Researcher: The target is a bacterial lactoylglutathione lyase. Its site spans a helix, neighbouring strands and their loops, and the binder is an 80-residue minibinder.

Target sequence: MLTHAPMTTILPVKDLSRACDFYGKTLGLSATGLQADGKFLFNCNGGAVLALFPKPEGTRAEHTAVSFRVDDIVSEIRDLESRGVKFQDYDLPGFKTVGHVCVLGSEKAAWFNDPEGNILCLHEDVGAR

Starting binder: SDDDEEEEYEYKAEPGFTKFKVKIKKIKNGKKLTFYAEDEDGNVYTEKAEVSKNFELTEELVEQYAEAYLKIFIKEKRKR

A model of the two together, with the target as the first chain:
């Protein structure tokens, strides 16, 4: 049973130094550091771990790799933009961002990329609406 | 080499640091890396890590890990 097992997210990166600057400095995660298998780890809230794994090819994934739950998505977008993050905008039927935010039923979401091409997301729960 | 257990790489220090180097020592179960920095005020920053003997530690990877740890030391310095 994995009910109480905290998760580790593993992301491929081409340039570990560039990625570590992004996750450590830009996003503010605390590094655990280099592991025996060559992964470079960051601590996340709730015992979760983000692991960067050097891969010369990088990522070919086209889906959201990680989403961070935040209490105030507008405030977080403003802070991350001040740090150089560029948010993605969409304008499709039923899927439109306003101020980088898309409302998806009971949550608000915003998307950006790390420098390695991994797709990241912020989400804010708006209750049982 | 077969009997050479220790290597040292010195890297360009970030502004505000006077020294940054990595020592690599062969150990029983792999290699031990020591990341060492010194700032302009004489403060020392040290982190240690070990990689297993099954992990191929190339010079390119050493440089990437070194640069990653320098970012950590920069963040630590700014908190002081």
């Amino acid at each position: 049973m994995l009910t109480h097992a905290p998760m580790t997210t593993i992301l491929p990166v081409k340039d570990l130094s560039r990625a570590c600057d992004f996750y450590g400095k830009t996003l503010g995660l605390s590094a655990t550091g280099l592991q025996a298998d060559g992964k470079f780890l960051f601590n996340c809230n709730g015992g979760a771990v983000l692991a960067l794994f050097p891969k010369p090819e990088g990522t070919r994934a086209e889906h959201t790799a990680v989403s961070f739950r935040v209490d105030d998505i507008v405030s977080e977008i403003r802070d991350l933009e001040s740090r150089g993050v560029k948010f993605q905008d969409y304008d499709l039927p039923g899927f439109k961002t306003v101020g980088h935010v898309c409302v998806l039923g009971s949550e608000k979401a915003a998307w950006f990329n790390d420098p390695e091409g991994n797709i990241l997301c912020l989400h804010e729960d708006v209750g049982a609406r | 080499s077969d009997d050479d257990e220790e290597e040292e790489y010195e890297y360009k220090a970030e502004p505000g640091f006077t020294k940054f180097k990595v020592k690599i020592k062969k150990i029983k179960n792999g290699k031990k890396l020591t990341f060492y920095a010194e700032d302009e005020d004489g403060n020392v920053y040290t982190e240690k890590a070990e990689v297993s003997k099954n992990f191929e530690l190339t010079e390119e990877l050493v440089e990437q890990y070194a640069e990653a740890y320098l970012k950590i030391f920069i963040k630590e310095k700014r908190k002081r």

How do the two meet?

Modeller: Every structure and binding effect here comes from computation, not measurement. The binder's fourth strand rests Ala49 and Val51 on target Leu34, while Ser52 makes a backbone hydrogen bond with target Ala36. The binder's helix lays Tyr65, Ala68, Tyr69 and Ile72 across a hydrophobic patch that includes target Leu16, Leu34 and Phe40.

Researcher: Suppose the binder carries Glu50Trp, Phe55Val and Gln64Leu. Does it bind more poorly?

Modeller: Yes, far more poorly in the prediction, so the starting design remains the current lead. Trp50 settles against target Ala36, but the smaller Val55, in a loop, keeps target Asp37 and loses Gly38. In the helix, Leu64 cannot make glutamine's hydrogen bond to the backbone of target Leu16. Either loss may contribute.

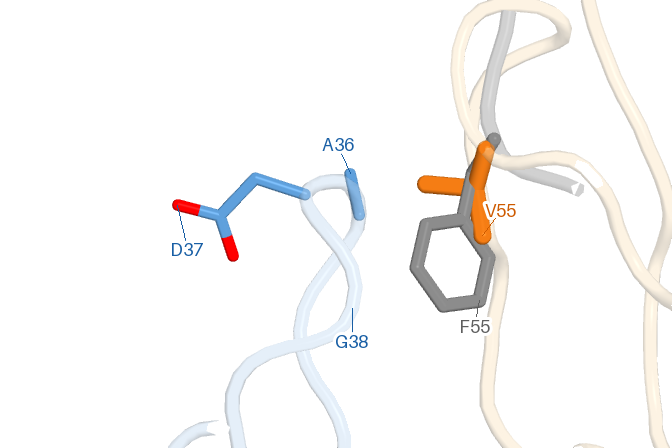
Phe55Val beside target Ala36, Asp37 and Gly38, with the old side chain gray, the new one orange and target residues blue. Only one of the repeated predictions is pictured each time, with dashes for its possible hydrogen bonds; the discussion ignores those that don't recur across predictions.

Researcher: Is the combination of Val51Ala, Leu61Trp, Tyr65Glu and Arg78Ile deleterious?

Modeller: Yes, it is predicted to be severely deleterious, with no reliable bound arrangement. In the current lead, Val51 touches target Leu34, Leu61 meets target Pro54, and Tyr65 covers target Leu16, Leu34 and Gly38. Putting a charge on that largely nonpolar surface is plausibly costly, though this step cannot separate the mutations.

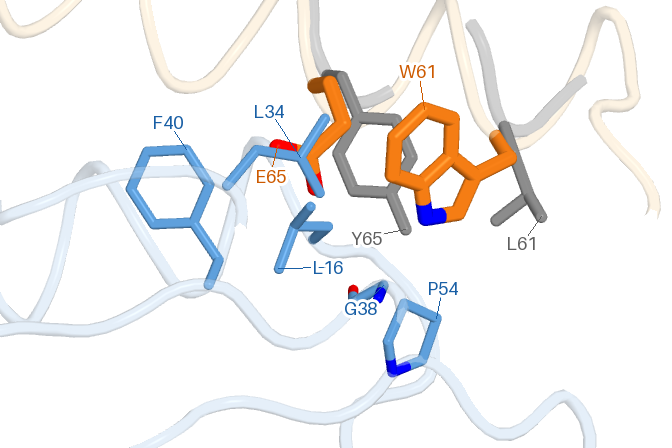
Tyr65Glu and Leu61Trp laid onto the earlier pose, near target Leu16, Leu34 and Pro54.

Researcher: Does a variant with Ser52Asp, Phe55Ala, Gln64Val and Tyr69Asp gain or lose affinity?

Modeller: It loses a great deal of predicted affinity, and its new contacts are uncertain. Tyr69 ordinarily lies against target Leu34 and Phe40 and hydrogen-bonds to the Leu34 backbone. Aspartate is probably too short and polar to substitute, and Ala55 also lacks the ring that covers target Asp37 and Gly38.

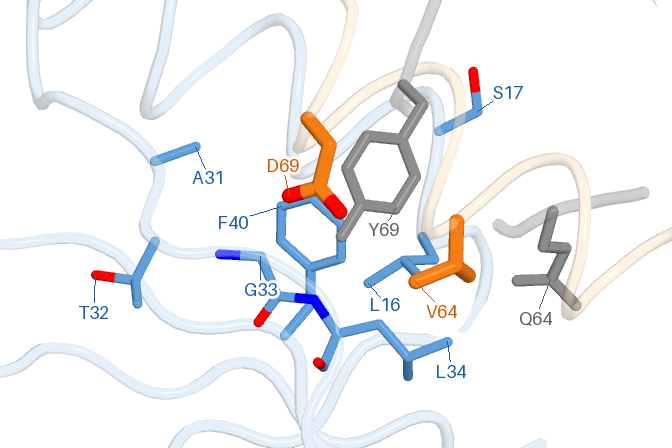
Tyr69Asp and Gln64Val laid onto the earlier pose, near target Leu16, Leu34 and Phe40.

Researcher: Consider Glu50Thr, Gln64Arg and Tyr65Ala. Do they raise, lower or preserve binding?

Modeller: They lower predicted binding sharply, leaving no dependable placement. Glu50 only grazes target Gln35 and Ala36, so the likelier costs are in the helix, where Gln64 bonds to target Leu16 and alanine strips away Tyr65's ring and hydroxyl.

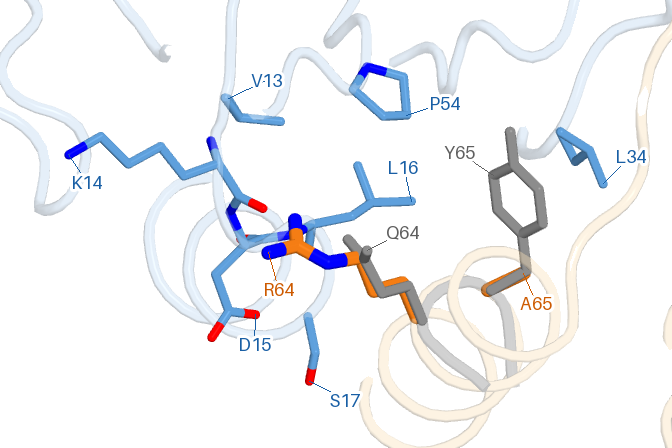
Tyr65Ala and Gln64Arg laid onto the earlier pose, near target Lys14, Leu16 and Leu34.

Researcher: Suppose Leu33Ile, Phe55Thr, Glu67Asp and Tyr69Val are present. Is this a poorer binder?

Modeller: Yes, a far poorer one as modelled, without a trustworthy pose. All the original residues touch the target: Leu33 and Tyr69 at its Leu34, Phe55 at its Asp37 and Gly38, and Glu67 through a hydrogen bond to its Ser17. Trading two aromatic rings for small branched side chains may leave the interface underfilled.

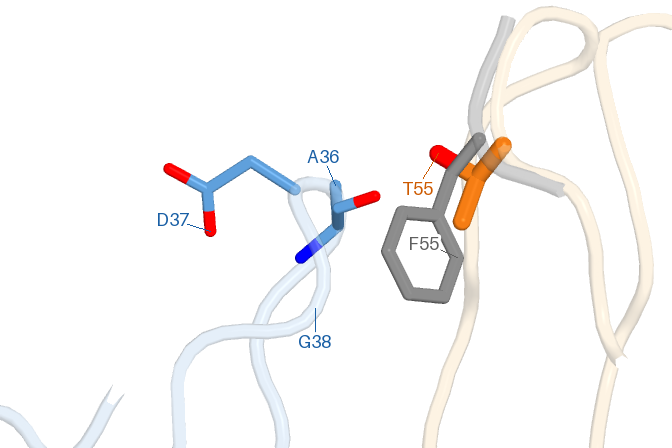
Phe55Thr laid onto the earlier pose, beside target Ala36, Asp37 and Gly38.

Researcher: Are Ala49Lys, Val51Phe, Leu61Lys and Gln64Met deleterious together?

Modeller: Yes, strongly so in the prediction, and no clear complex emerges. Ala49 and Val51 are compact neighbours of target Leu34, and Leu61 rests on target Pro54. Lysines would bring charge to these nonpolar contacts, and phenylalanine might crowd them.

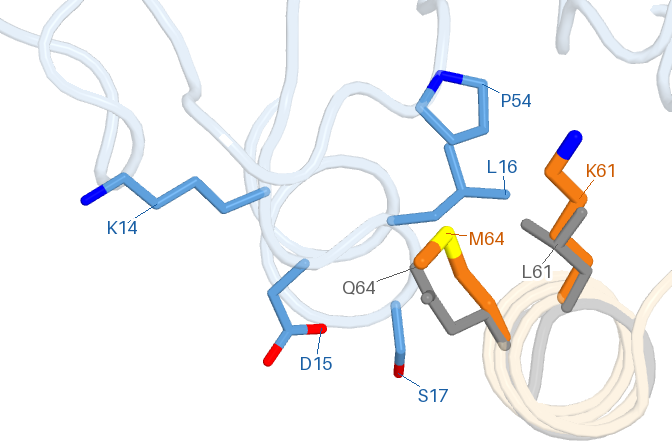
Gln64Met and Leu61Lys laid onto the earlier pose, near target Lys14, Leu16 and Pro54.

Researcher: Does Tyr65Ser alone gain or lose affinity against the current lead?

Modeller: It loses heavily in computed affinity and has no convincing pose, so the starting design still leads. This step isolates Tyr65. Serine keeps a hydroxyl, but presumably can neither reach the backbone of target Gly38 nor replace the ring against target Leu16 and Leu34.

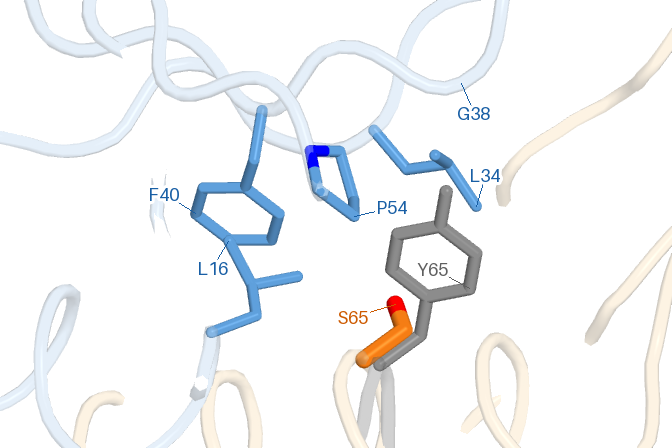
Tyr65Ser laid onto the earlier pose, near target Leu16, Leu34 and Gly38.

Researcher: Consider Glu60Asp. What does it do to binding?

Modeller: It raises predicted binding, and this variant becomes the current lead. Neither acidic side chain at this helix position touches the target consistently. Tyr65 gains a contact with target Pro54, which may reflect a small shift in seating, but the contacts offer no direct explanation.

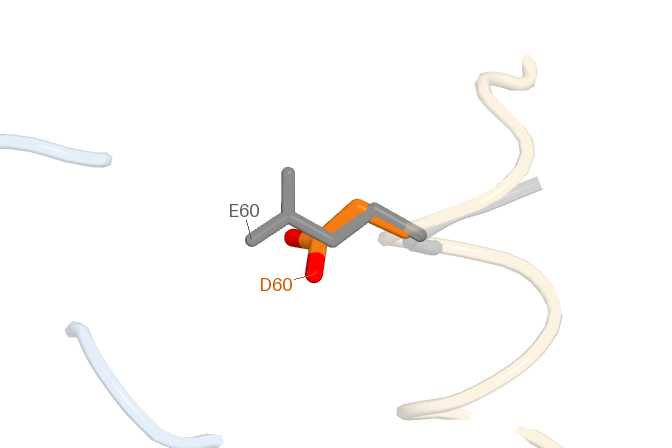
Glu60Asp, with no target residue close enough to be drawn.

Researcher: Suppose Ile72Val, Ile74Glu and Lys75Val are added. Does the binder become poorer?

Modeller: No, it is predicted to be better, and all three carry forward. Val72 keeps isoleucine's contacts with target Ala31 and Phe40. Where Lys75 only brushes target Gly24 and Leu29, Val75 rests against target Lys25, possibly helping to seat this end of the helix. The net gain comes although Glu74 approaches the like-charged target Asp21 and Gln64 loses its hydrogen bond to target Leu16.

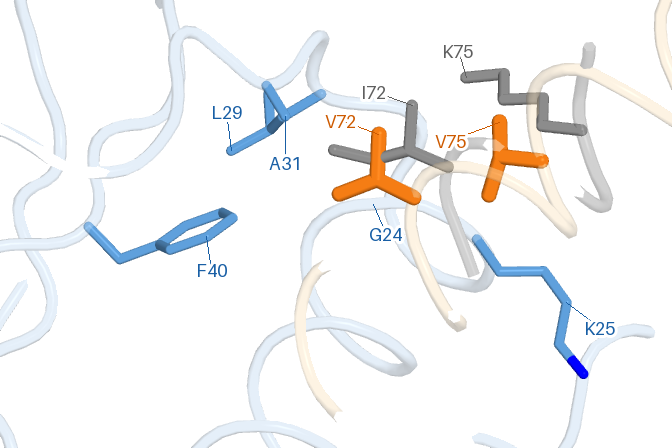
Ile72Val and Lys75Val near target Gly24, Lys25, Ala31 and Phe40.

Researcher: Is adding Tyr36Thr, Glu50Thr and Arg78Leu deleterious?

Modeller: No, it is about neutral in the prediction, and the current lead stays. Binder position 36 has no steady target contact either way. Thr50 keeps a backbone hydrogen bond with target Ala36, which needs no particular side chain. Leu78 removes a positive charge near target Lys25 but scarcely reaches that residue, while binder Leu33 loses touch with target Leu34.

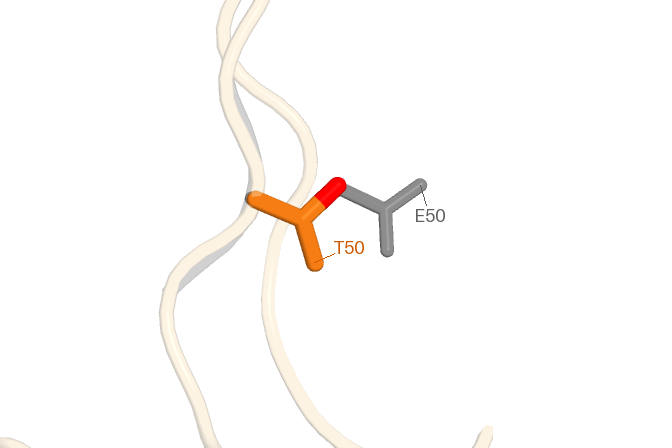
Glu50Thr, with no target residue close enough to be drawn.

Researcher: Does a variant with Tyr9Phe, Phe20Leu, Glu67Lys and Arg78Leu gain or lose affinity?

Modeller: It gains predicted affinity and becomes the current lead. Leu78 now lies against target Lys25, replacing a likely repulsion, and Glu74 forms a salt bridge with the same lysine. Lys67 makes a backbone hydrogen bond to target Ser17, which Glu67 only skims in the previous lead. Binder positions 9 and 20 make no steady target contact. Since Arg78Leu also appears in the neutral step, it cannot take the credit alone.

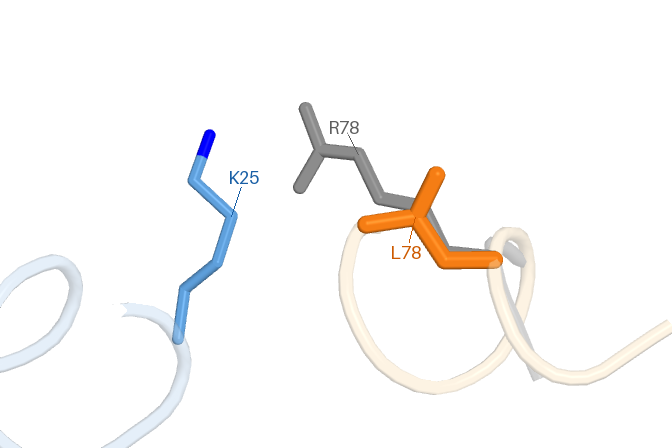
Arg78Leu beside target Lys25.

Researcher: Consider Phe55Leu. Does it raise, lower or preserve binding?

Modeller: It preserves predicted binding, and the current lead keeps Phe55. Leucine covers target Asp37 and Gly38 as phenylalanine does, suggesting that a suitably shaped hydrophobic side chain suffices without an aromatic ring.

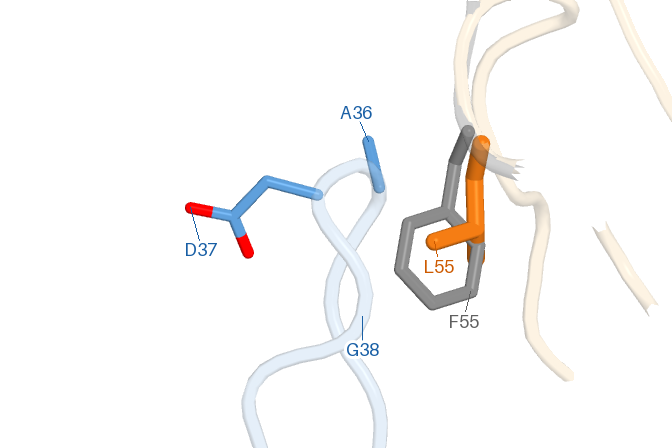
Phe55Leu beside target Ala36, Asp37 and Gly38.

Researcher: Suppose Val51Ser, Phe55Ile and Glu74Pro are present. Is binding poorer?

Modeller: Yes, it is predicted to be far poorer. Ser51 gives up valine's contact with target Leu34, and Ile55 reaches target Asp37 but not Gly38. Pro74 loses the salt bridge to target Lys25 and may distort the helix. Tyr65 also loses its hydrogen bond to target Gly38, so the damage looks widespread.

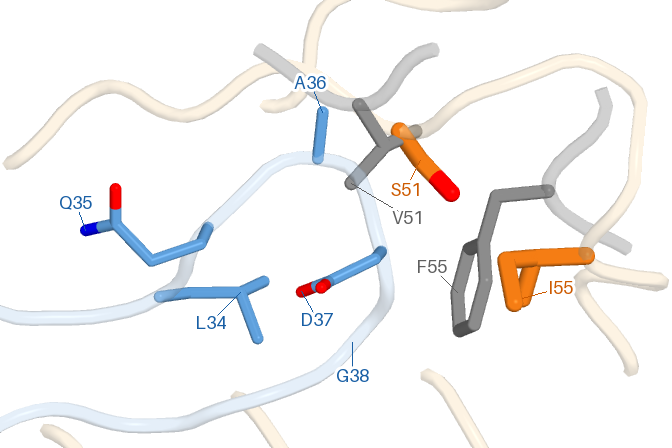
Phe55Ile and Val51Ser near target Leu34, Ala36, Asp37 and Gly38.

Researcher: Are Ala49Phe, Phe55Gln and Lys67Gln deleterious?

Modeller: Yes, the computed loss is large. Phe49 spreads from target Leu34 onto Gln35 and Ala36, Gln55 trades the ring's packing for a hydrogen bond to the target Ala36 backbone, and Gln67 keeps the bond to target Ser17. However, Val51 leaves target Leu34, Ser52 loses its backbone pairing, and Leu61 leaves target Pro54. The new contacts may come at the expense of the strand's fit.

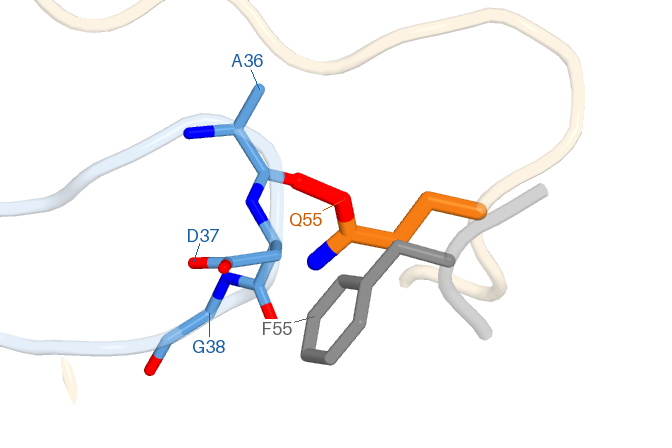
Phe55Gln beside target Ala36, Asp37 and Gly38.

Researcher: Does affinity rise or fall with Phe35His, Val51Arg, Gln64Leu and Glu74Asp?

Modeller: Predicted affinity falls steeply, and the binder cannot be placed reliably. Binder Phe35 and Val51 both touch target Leu34 in the current lead. A polar histidine and a long, charged arginine probably suit that leucine badly, while the shorter Asp74 might strain the salt bridge to target Lys25.

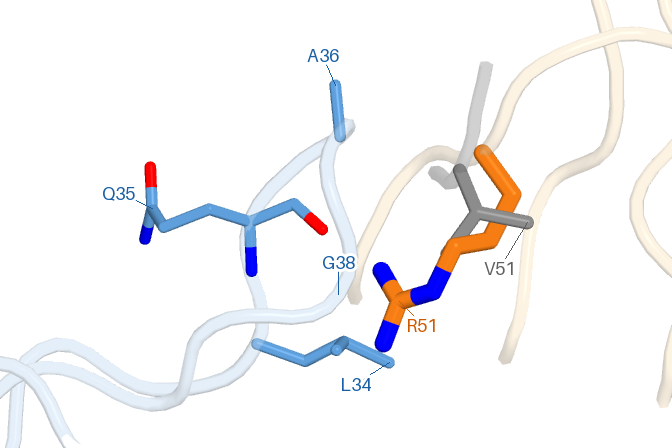
Val51Arg laid onto the earlier pose, near target Leu34, Gln35 and Ala36.

Researcher: Consider Glu50Asn, Leu61Gly, Ala68Ser and Tyr69Arg. How does binding respond?

Modeller: They lower it greatly in the prediction, with no credible pose, so the current lead stands. Glycine removes the side chain that meets target Pro54. Serine adds polarity where Ala68 nestles among target Leu16, Cys20 and Phe40, and arginine puts charge where Tyr69 covers target Gly33, Leu34 and Phe40. Any of these could contribute.

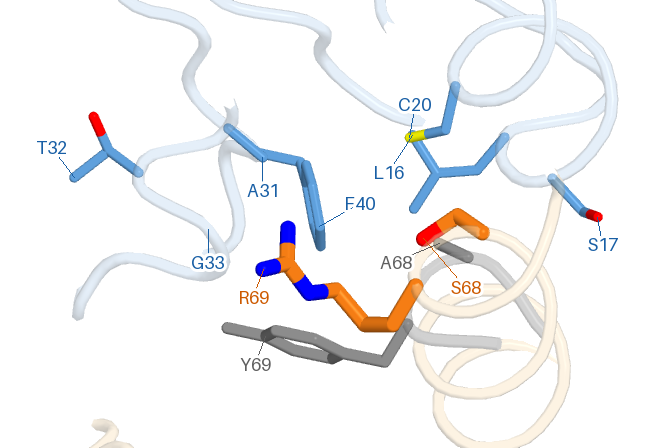
Tyr69Arg and Ala68Ser laid onto the earlier pose, near target Leu16, Cys20, Gly33 and Phe40.

Researcher: Which design is best overall?

Modeller: The one carrying Tyr9Phe, Phe20Leu, Glu60Asp, Glu67Lys, Ile72Val, Ile74Glu, Lys75Val and Arg78Leu. It is predicted to bind far better than the start, with a confidently modelled interface.

Final binder: SDDDEEEEFEYKAEPGFTKLKVKIKKIKNGKKLTFYAEDEDGNVYTEKAEVSKNFELTEDLVEQYAKAYLKVFEVEKLKR

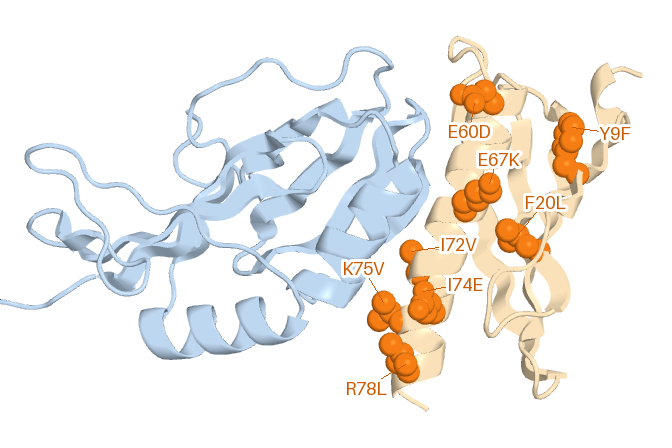
The final complex, with the target pale blue, the binder pale orange and side chains that differ from the start as orange spheres.

Researcher: What does this target want from a binder?

Modeller: The predictions favor hydrophobic cover for target Leu16, Leu34 and Phe40. Binder Tyr65 and Tyr69 supply both rings and hydrogen bonds to the target backbone, though only Tyr65 is tested alone. Around them, the favored pattern is small Ala49 and Ala68, nonpolar Phe35, Val51, Leu61 and Val72, and backbone pairing from Ser52 to target Ala36. Phenylalanine or leucine serves at binder position 55. Near target Lys25, the predictions favor Glu74 with nonpolar Val75 and Leu78, on evidence from grouped mutations. They disfavor shrinking the tyrosines, and combinations that put charge on the hydrophobic patch, crowd the fourth strand or place proline in the helix.